The surface this antibody covers is built largely from two helical stretches and their neighbouring loops, where aromatic and aliphatic side chains lie among several positively charged ones. It belongs to a nuclear transport factor 2 family protein from Sphingomonadales.

Target sequence: MTNLTEFAQQWIDDWNSHVLERVLDHYSEDAEFRSPFAEKRTGNGIVKGKAALRNSWGPAFALRPNLKFTLKNCFVGHRTLAIHYSDELGREVIETLVFDENGKATFGSGCYA

Starting antibody Fv: VH: QVQLQESGPGLVKPSETLSLTCSVSGGSSGPYYLTWIRQPPGKGLEWVGYISQDGKTNYNPSLKSRITISVAPSKNHFSLELTSMTAADTAVYYCARVEKNMFTPEVYWGQGTLVTVSS VL: DIVMTQSPVSLPVTPGEPASISCNSSQSLLVANGMNLLDWYLQKPGQSPKLMIYLAKYRKFGVPDRFSGSGSGTDFTLKISRVEAEDVGVYYCMQNLNGPETFGPGTRVDIK

The predicted pose of the binder on its target:
């Protein structure tokens, strides 16, 4: 992955595929993810490691079979991407990703309106 | 704190219509649906139907022709009407709110109200 | 309709000992990404049912870790590693793959 703007659309497409491993393939083995919904699931809004991400995100497609993200905009920084999208219920989200030198996300944070 | 409370008659005559109301307070702003479940005395649970946030309903096919579920414009209560009551409809009736998010369901139940169909 | 069965019907247990409850569905509950649309509820005496386990294996937040769910497809198990007095009640499995959602007939867990 050499263009973070193209990555933003690919990330959206992979979530919309409902194939969990397509989403996870963008993340490093030691990635950290932060989200208020992770907090609701476990009492801890910080998820560390790809195995924990798989466990945390696995329910998404079963719980929301009509899940669909629509890309609105993205903002690019130094190995950093902020993706603005809406979901199928009209909820606005900013997902911030930080990448290592191999183009894998090592950090993610979901922020909600 | 999400709180649900059923109200309505405890006794209904055969062939009459049951009308129950569930008051709902609290709850997240995320997606949810409102549902009715019943339990005949000493028996298991039976799903009756639900109404989603957008007003769409889904009813148990075995009861479908007899069910109407609706929600108040204020969203602070919703109702069940069940027509043509028989002894087989005697049950504790529960209302529930199911909140959806990407990672976990939240399910909140009322305390239940006994409805007896008796001549 | 998807028919749900449970065994045993009644399970008297000694406090501190393990308990195991089986649930079987007439159709596979397996959907995408290895998830099974099977939930476990506990109805304690005189109370409304409460969700304990969702998607066959995920504990609701606040449910003690002595509860675990397993299984896939048509066969599912709820285990309690060390039964406590507060665990008494009727356990129901429920499928939510197809409406109408259907419950198993229940397994009554009681202290002997």
């Amino acid at each position: 992955m050499t263009n973070l703007t193209e990555f933003a659309q690919q990330w959206i497409d992979d979530w919309n595929s409902h194939v969990l491993e397509r989403v996870l393939d963008h993340y490093s083995e030691d990635a950290e993810f932060r989200s208020p919904f992770a907090e609701k699931r476990t009492g801890n809004g910080i998820v560390k490691g790809k195995a924990a991400l798989r466990n945390s995100w696995g329910p998404a497609f079963a719980l929301r079979p009509n899940l669909k993200f629509t890309l609105k905009n993205c903002f690019v920084g130094h190995r950093t991407l902020a993706i603005h999208y809406s979901d199928e219920l009209g909820r606005e989200v900013i997902e911030t990703l930080v990448f290592d030198e191999n183009g894998k996300a090592t950090f993610g944070s979901g922020c909600y309106a | 704190q999400v709180q649900l409370q059923e109200s309505g008659p405890g006794l209904v005559k055969p062939s009459e219509t049951l009308s129950l109301t569930c008051s709902v307070s609290g709850g997240s702003s995320g997606p949810y649906y409102l549902t009715w479940i019943r339990q005949p005395p000493g028996k298991g649970l039976e799903w009756v139907g639900y109404i989603s946030q957008d007003g769409k309903t889904n009813y148990n096919p075995s009861l479908k022709s007899r069910i109407t579920i609706s929600v108040a414009p204020s969203k602070n209560h919703f109702s069940l009407e069940l027509t043509s009551m028989t002894a087989a409809d005697t049950a504790v009736y529960y209302c529930a709110r199911v909140e959806k998010n990407m990672f976990t369901p939240e399910v909140y139940w009322g305390q239940g109200t006994l409805v007896t169909v008796s001549s | 309709d998807i028919v749900m069965t449970q065994s045993p019907v009644s399970l008297p247990v000694t406090p501190g000992e393990p308990a195991s409850i089986s649930c079987n569905s007439s159709q596979s509950l397996l959907v995408a990404n290895g998830m099974n649309l099977l939930d476990w509820y506990l109805q304690k005496p005189g109370q409304s049912p409460k969700l304990m386990i969702y998607l066959a294996k995920y504990r609701k937040f606040g449910v003690p870790d002595r509860f675990s769910g397993s299984g896939s497809g048509t066969d599912f198990t709820l285990k309690i590693s060390r039964v406590e007095a507060e665990d008494v009640g009727v356990y129901y499995c429920m499928q939510n793959l197809n409406g109408p959602e259907t419950f198993g007939p229940g397994t009554r867990v009681d202290i002997k």

The structures and binding effects described here may be plausible, but all are computed, not measured. Numbering runs sequentially along each chain. Antibody residues are marked heavy-chain or light-chain, and unmarked residues are the target's.

At the start, CDR-H3 supplies much of the hydrophobic contact: heavy-chain M102 rests against W15, A60, L67 and F69, and heavy-chain F103 against F37, R41 and W57. The light chain covers the helix from N55 to L63. Each mutant is made from the best design so far and compared with it.

Light-chain M35Y gives a poorer predicted binder. The CDR-L1 methionine lies on G58 and A62. Tyrosine keeps both, adds P59 and hydrogen-bonds to the G58 backbone, so the contacts alone do not explain the loss.

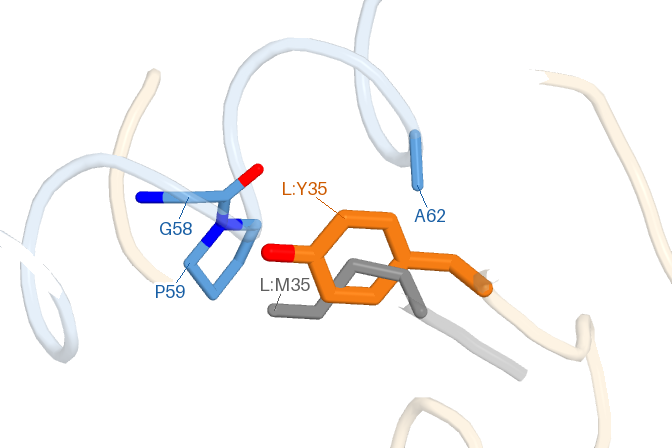
Light-chain M35Y, with the old side chain in gray, the new one in orange, and target G58, P59 and A62 in blue. Here and below, any dashes link polar atoms that lie close in one sampled model; the text goes by what most predictions agree on, which may be fewer bonds.

Heavy-chain K100Y is also a poorer predicted binder. This CDR-H3 lysine only grazes L63, whereas tyrosine leans on R64. The position may suit a flexible, charged side chain better than a rigid ring.

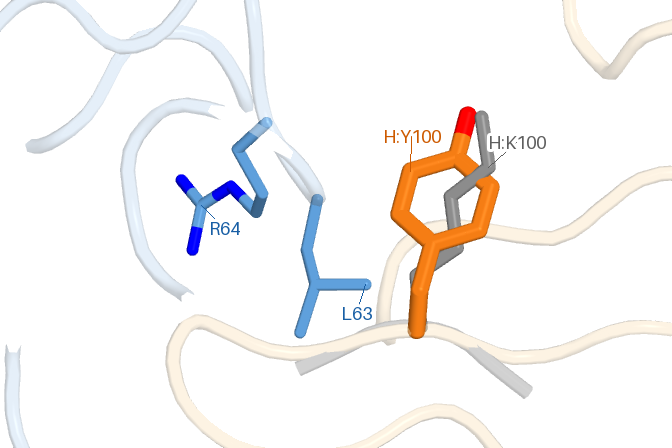
Heavy-chain K100Y beside target L63 and R64.

With light-chain Y54H, the antibody becomes a far poorer predicted binder. The framework tyrosine makes only glancing contact with R41, yet the mutant cannot be placed reliably on the target. Perhaps the tyrosine supports the surrounding binding loops.

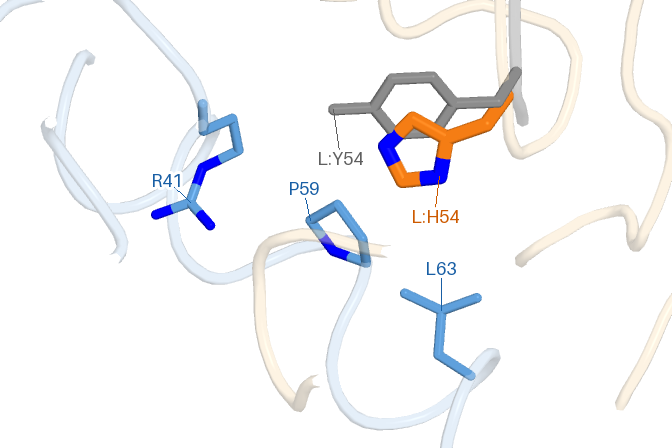
Light-chain Y54H with target R41, P59 and L63.

Heavy-chain F103R + light-chain L37V + light-chain L55W + light-chain F61K makes a far poorer predicted binder. The original residues meet, respectively, the F37 and W57 patch, the edge of A62, the helix face around P59, and T42 and G43. No dependable binding arrangement emerges for the mutant. Putting arginine among aromatic rings and near R41 could be costly, but none of the four mutations can be singled out.

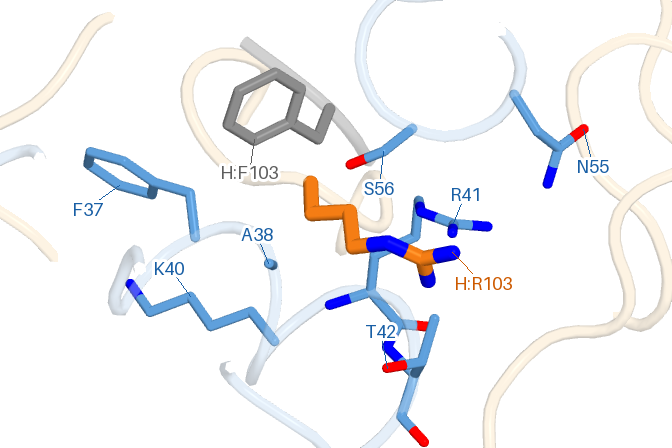
Heavy-chain F103R, laid onto the earlier design's pose, near target F37, A38, K40 and R41.

Heavy-chain K100R is a comparable predicted binder, and the starting design stays. Arginine lies more fully against L63 than lysine does. It preserves the charge and flexibility, which may be why it is tolerated where tyrosine is not.

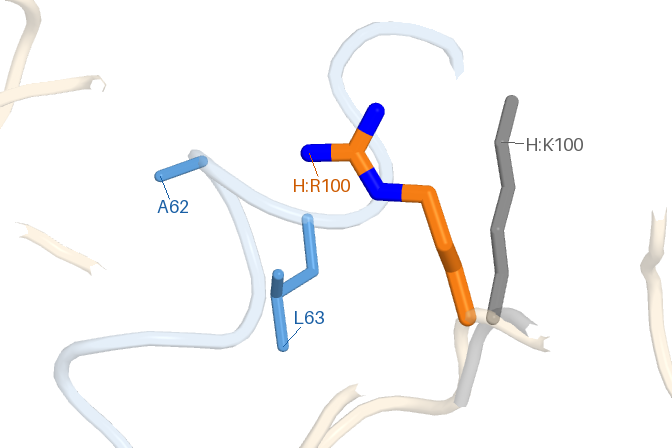
Heavy-chain K100R next to target A62 and L63.

Heavy-chain N101Q + heavy-chain M102Y + heavy-chain P105L + light-chain Y58Q yields a better predicted binder and becomes the best design so far. Heavy-chain Q101 keeps the F37 contact and adds a hydrogen bond to R91. Heavy-chain Y102 retains L67 and the backbone hydrogen bond with A60, but trades W15 and F69 for F37, R64, D87, R91 and Y112, hydrogen-bonding to D87. A ring tipped with a hydroxyl suits such a partly oily, partly charged pocket.

Meanwhile, heavy-chain L105 touches L63 less than proline does, and light-chain Q58 keeps P59 but lets go of N55. All four mutations are carried forward, and the gain belongs to the set.

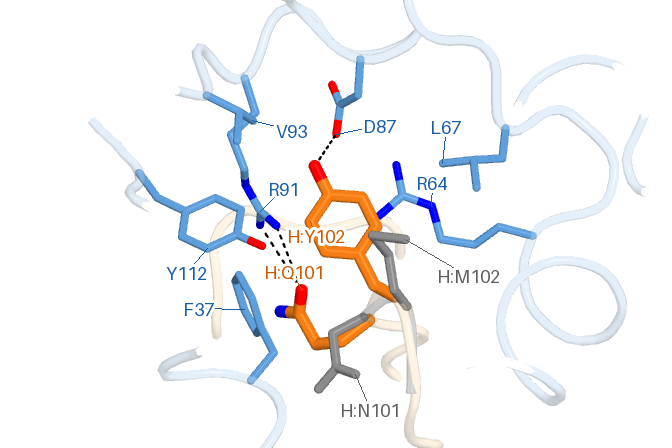
Heavy-chain M102Y + heavy-chain N101Q among target F37, R64, L67, D87, R91 and Y112.

Heavy-chain G30R results in a poorer predicted binder. The CDR-H1 glycine scarcely reaches R91, while arginine lies against K40, bringing two positive charges together. Repulsion is a likely cause, and heavy-chain Y102 also loses its contact with R91.

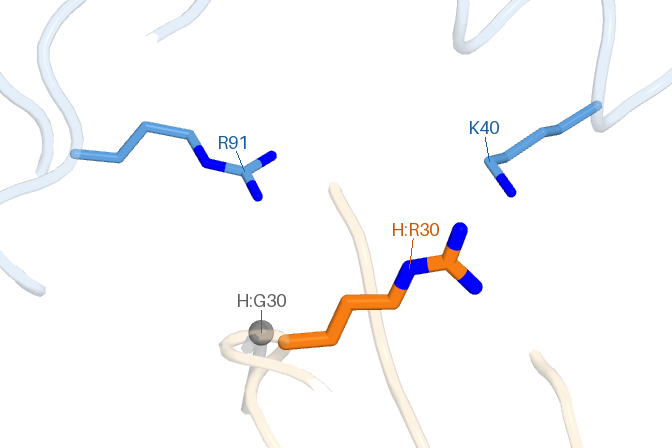
Heavy-chain G30R near target K40 and R91.

The light-chain F61T mutant is a poorer predicted binder. Phenylalanine in CDR-L2 covers T42 and G43, whereas threonine hydrogen-bonds to the backbone of K40 and R41. Glycine leaves room for a ring to lie close, and the new bonds, which compete with water, apparently do not replace that packing.

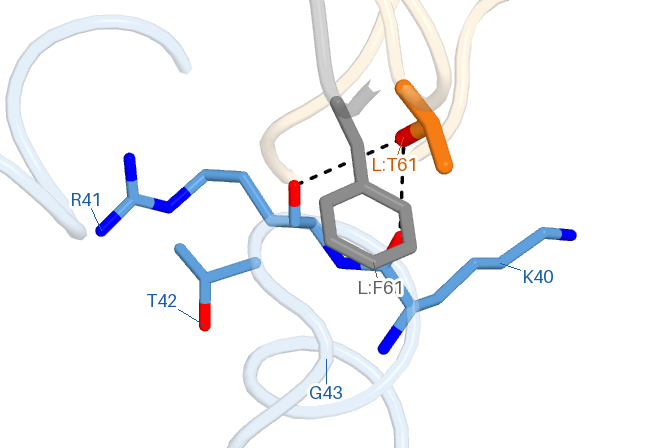
Light-chain F61T along target K40, R41, T42 and G43.

Heavy-chain Q101D produces a better predicted binder and is kept. Aspartate still touches F37, but replaces glutamine's hydrogen bond to R91 with salt bridges to both R64 and R91. A negative charge between two arginines plausibly explains the gain. Nearby, heavy-chain E99 gains a salt bridge with K40, heavy-chain F103 reaches A38, and heavy-chain T104 meets F37.

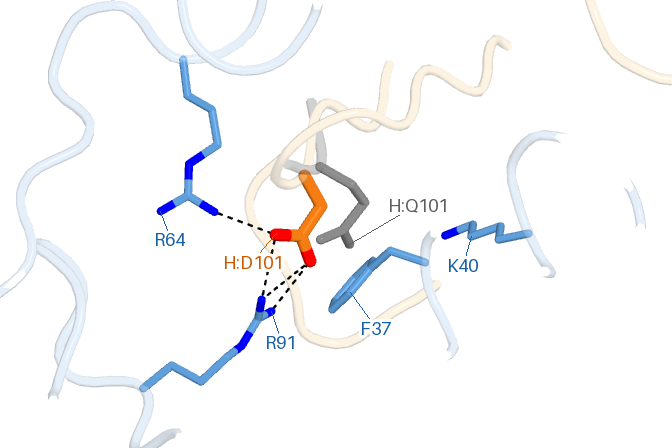
Heavy-chain Q101D with target F37, K40, R64 and R91.

Heavy-chain Y102M, a return to the starting residue, is a poorer predicted binder. Methionine touches F37 and L67 and makes a backbone hydrogen bond with A60, but gives up R64, D87, R91 and Y112. This isolates the tyrosine's value in the current loop, probably its reach into the pocket's polar part.

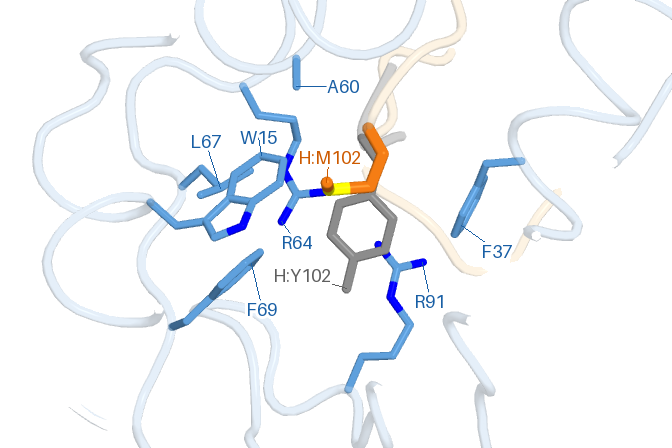
Heavy-chain Y102M amid target W15, F37, A60, R64 and L67.

Another reversion, light-chain Q58Y, makes a better predicted binder and is carried forward. Glutamine here touches P59 and hydrogen-bonds to R41. Tyrosine instead spans N55 and P59 and regains its hydrogen bond to the N55 backbone, while heavy-chain F103 and light-chain Y54 also settle against P59. Aromatic rings pack well on proline, and the result suggests that a successful set of mutations can hide an unhelpful one.

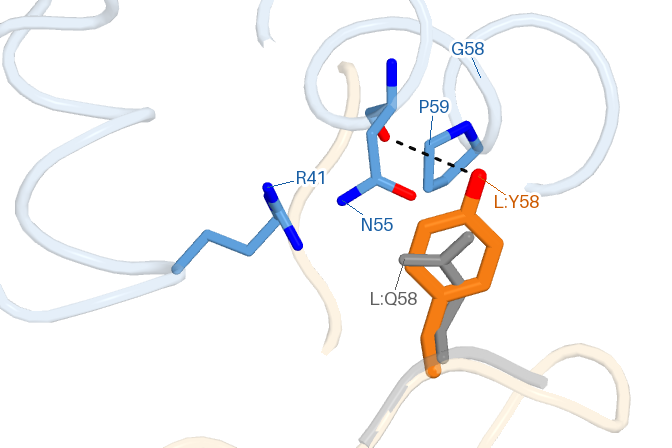
Light-chain Q58Y beside target R41, N55 and P59.

Heavy-chain P31F is neither a better nor a poorer predicted binder, so proline stays. The CDR-H1 proline touches R64 and L89, and phenylalanine keeps only R64. New contacts from heavy-chain K100 to R64 and heavy-chain T104 to R41 may offset the loss.

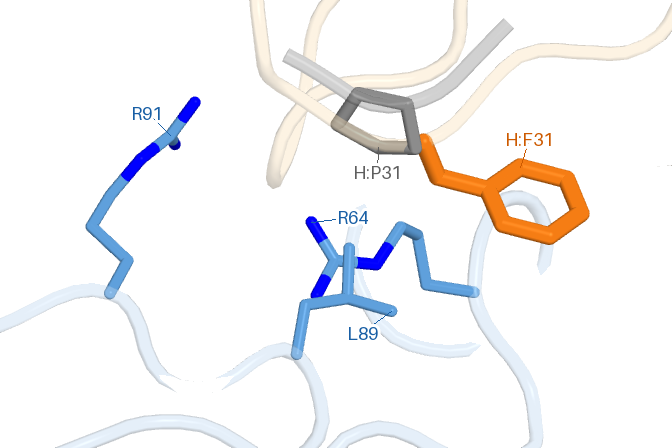
Heavy-chain P31F near target R64, L89 and R91.

Heavy-chain Y102Q leaves the antibody a poorer predicted binder. Of the tyrosine's partners, glutamine keeps only F37, adding a backbone hydrogen bond to R41. The salt bridge from heavy-chain E99 to K40 also disappears. Polarity without the ring seems insufficient for this pocket.

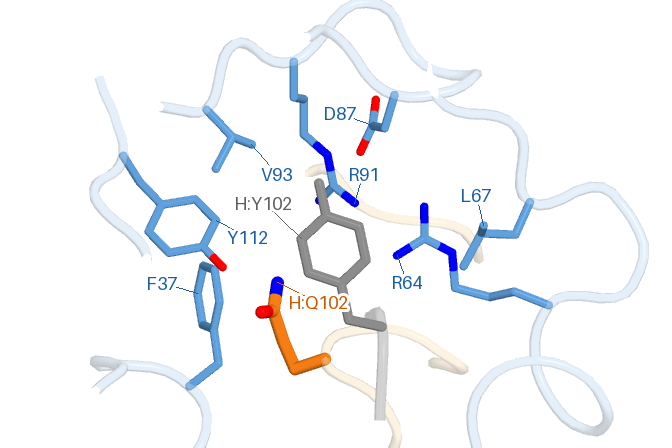
Heavy-chain Y102Q with target F37, R64, D87, R91 and Y112.

Light-chain N33L gives a poorer predicted binder. The CDR-L1 asparagine hydrogen-bonds to the backbone of H18 and L20. Leucine, similar in size, touches the target's H18 and F61 but has no polar group to make those bonds, which probably accounts for the decline. Light-chain Y58 also loses its bond to N55.

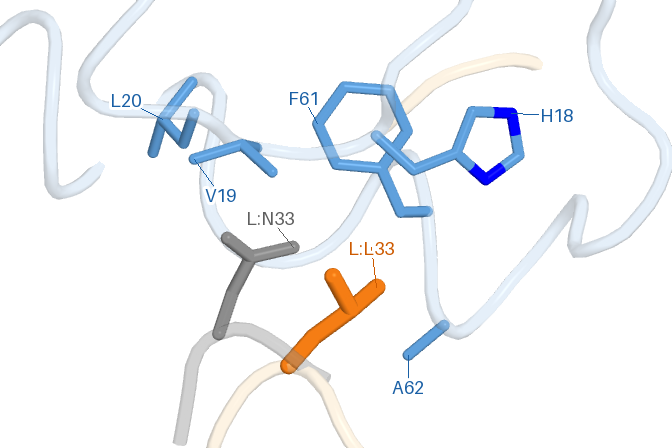
Light-chain N33L against target H18, V19, L20 and F61.

With light-chain Y58G, the design is a poorer predicted binder. Glycine makes no lasting contact where tyrosine holds N55 and P59, and heavy-chain F103 loses P59 too. Together with the glutamine result, this argues for a ring on this helix.

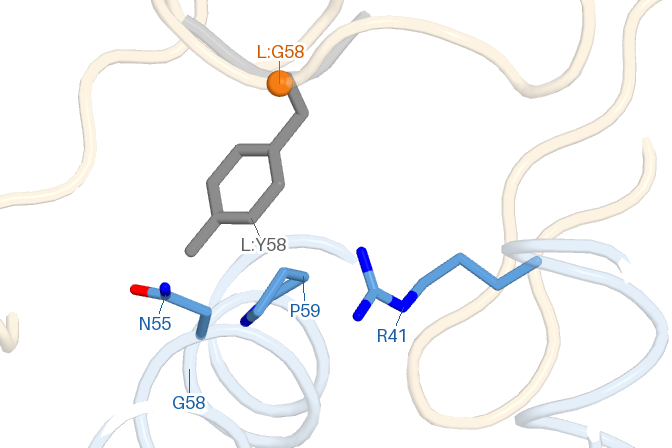
Light-chain Y58G near target N55, G58 and P59.

The heavy-chain Y102A mutant is a poorer predicted binder. Alanine touches F37 and K40 and makes a backbone hydrogen bond to R41, but abandons the rest of the tyrosine's pocket, including D87. Heavy-chain F103 shifts from F33 and F37 toward W15, R64 and L67, apparently moving into the vacancy without making up for it.

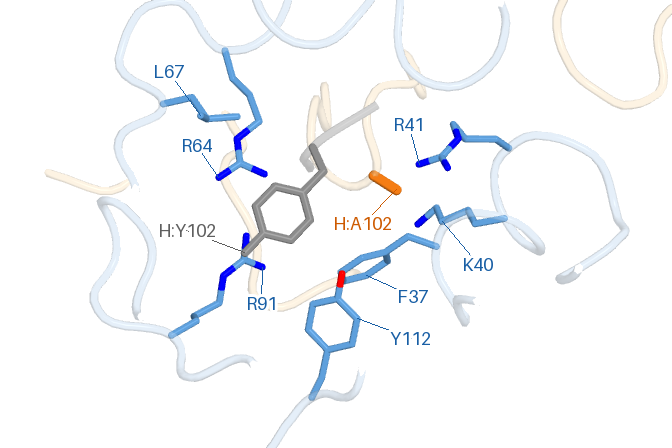
Heavy-chain Y102A among target F37, K40, R41, R64 and L67.

Heavy-chain F103L is an equivalent predicted binder, or nearly so, and phenylalanine stays. Leucine keeps F37, A38 and W57 while losing F33, S56, P59 and A60. Hydrophobic cover of the retained patch may matter more than the ring's wider reach.

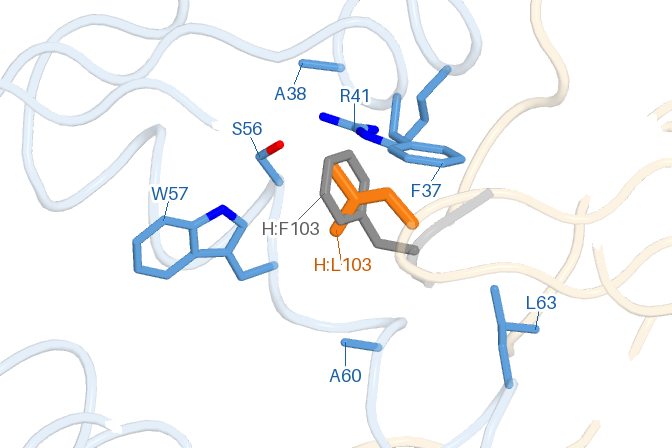
Heavy-chain F103L beside target F37, A38, S56, W57 and A60.

The best design overall carries heavy-chain N101D + heavy-chain M102Y + heavy-chain P105L, with the light chain back at its starting sequence. It is a far better predicted binder than the start, and its interface is modelled with confidence. Heavy-chain L105 rests on L63, but that mutation is never tested alone.

Final design: VH: QVQLQESGPGLVKPSETLSLTCSVSGGSSGPYYLTWIRQPPGKGLEWVGYISQDGKTNYNPSLKSRITISVAPSKNHFSLELTSMTAADTAVYYCARVEKDYFTLEVYWGQGTLVTVSS VL: DIVMTQSPVSLPVTPGEPASISCNSSQSLLVANGMNLLDWYLQKPGQSPKLMIYLAKYRKFGVPDRFSGSGSGTDFTLKISRVEAEDVGVYYCMQNLNGPETFGPGTRVDIK

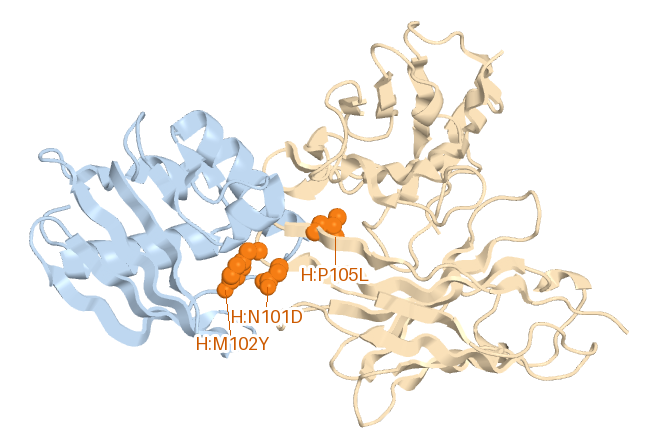
The final complex, with the target in pale blue, the antibody in pale orange, and side chains that differ from the start as orange spheres.

For this target, the predictions favor a CDR-H3 that combines charge matching with hydrophobic packing: aspartate at heavy-chain 101 for R64 and R91, tyrosine at heavy-chain 102 reaching D87, and phenylalanine or leucine at heavy-chain 103 over F37 and W57. Around that core, they favor light-chain N33 for its hydrogen bonds to the target's backbone, light-chain Y58 and light-chain Y54 around P59, and light-chain F61 over T42 and G43. They disfavor arginine at heavy-chain 30 beside K40, tyrosine at light-chain 35 or heavy-chain 100, and giving up the ring at heavy-chain 102, light-chain 58 or light-chain 61, even in exchange for new hydrogen bonds.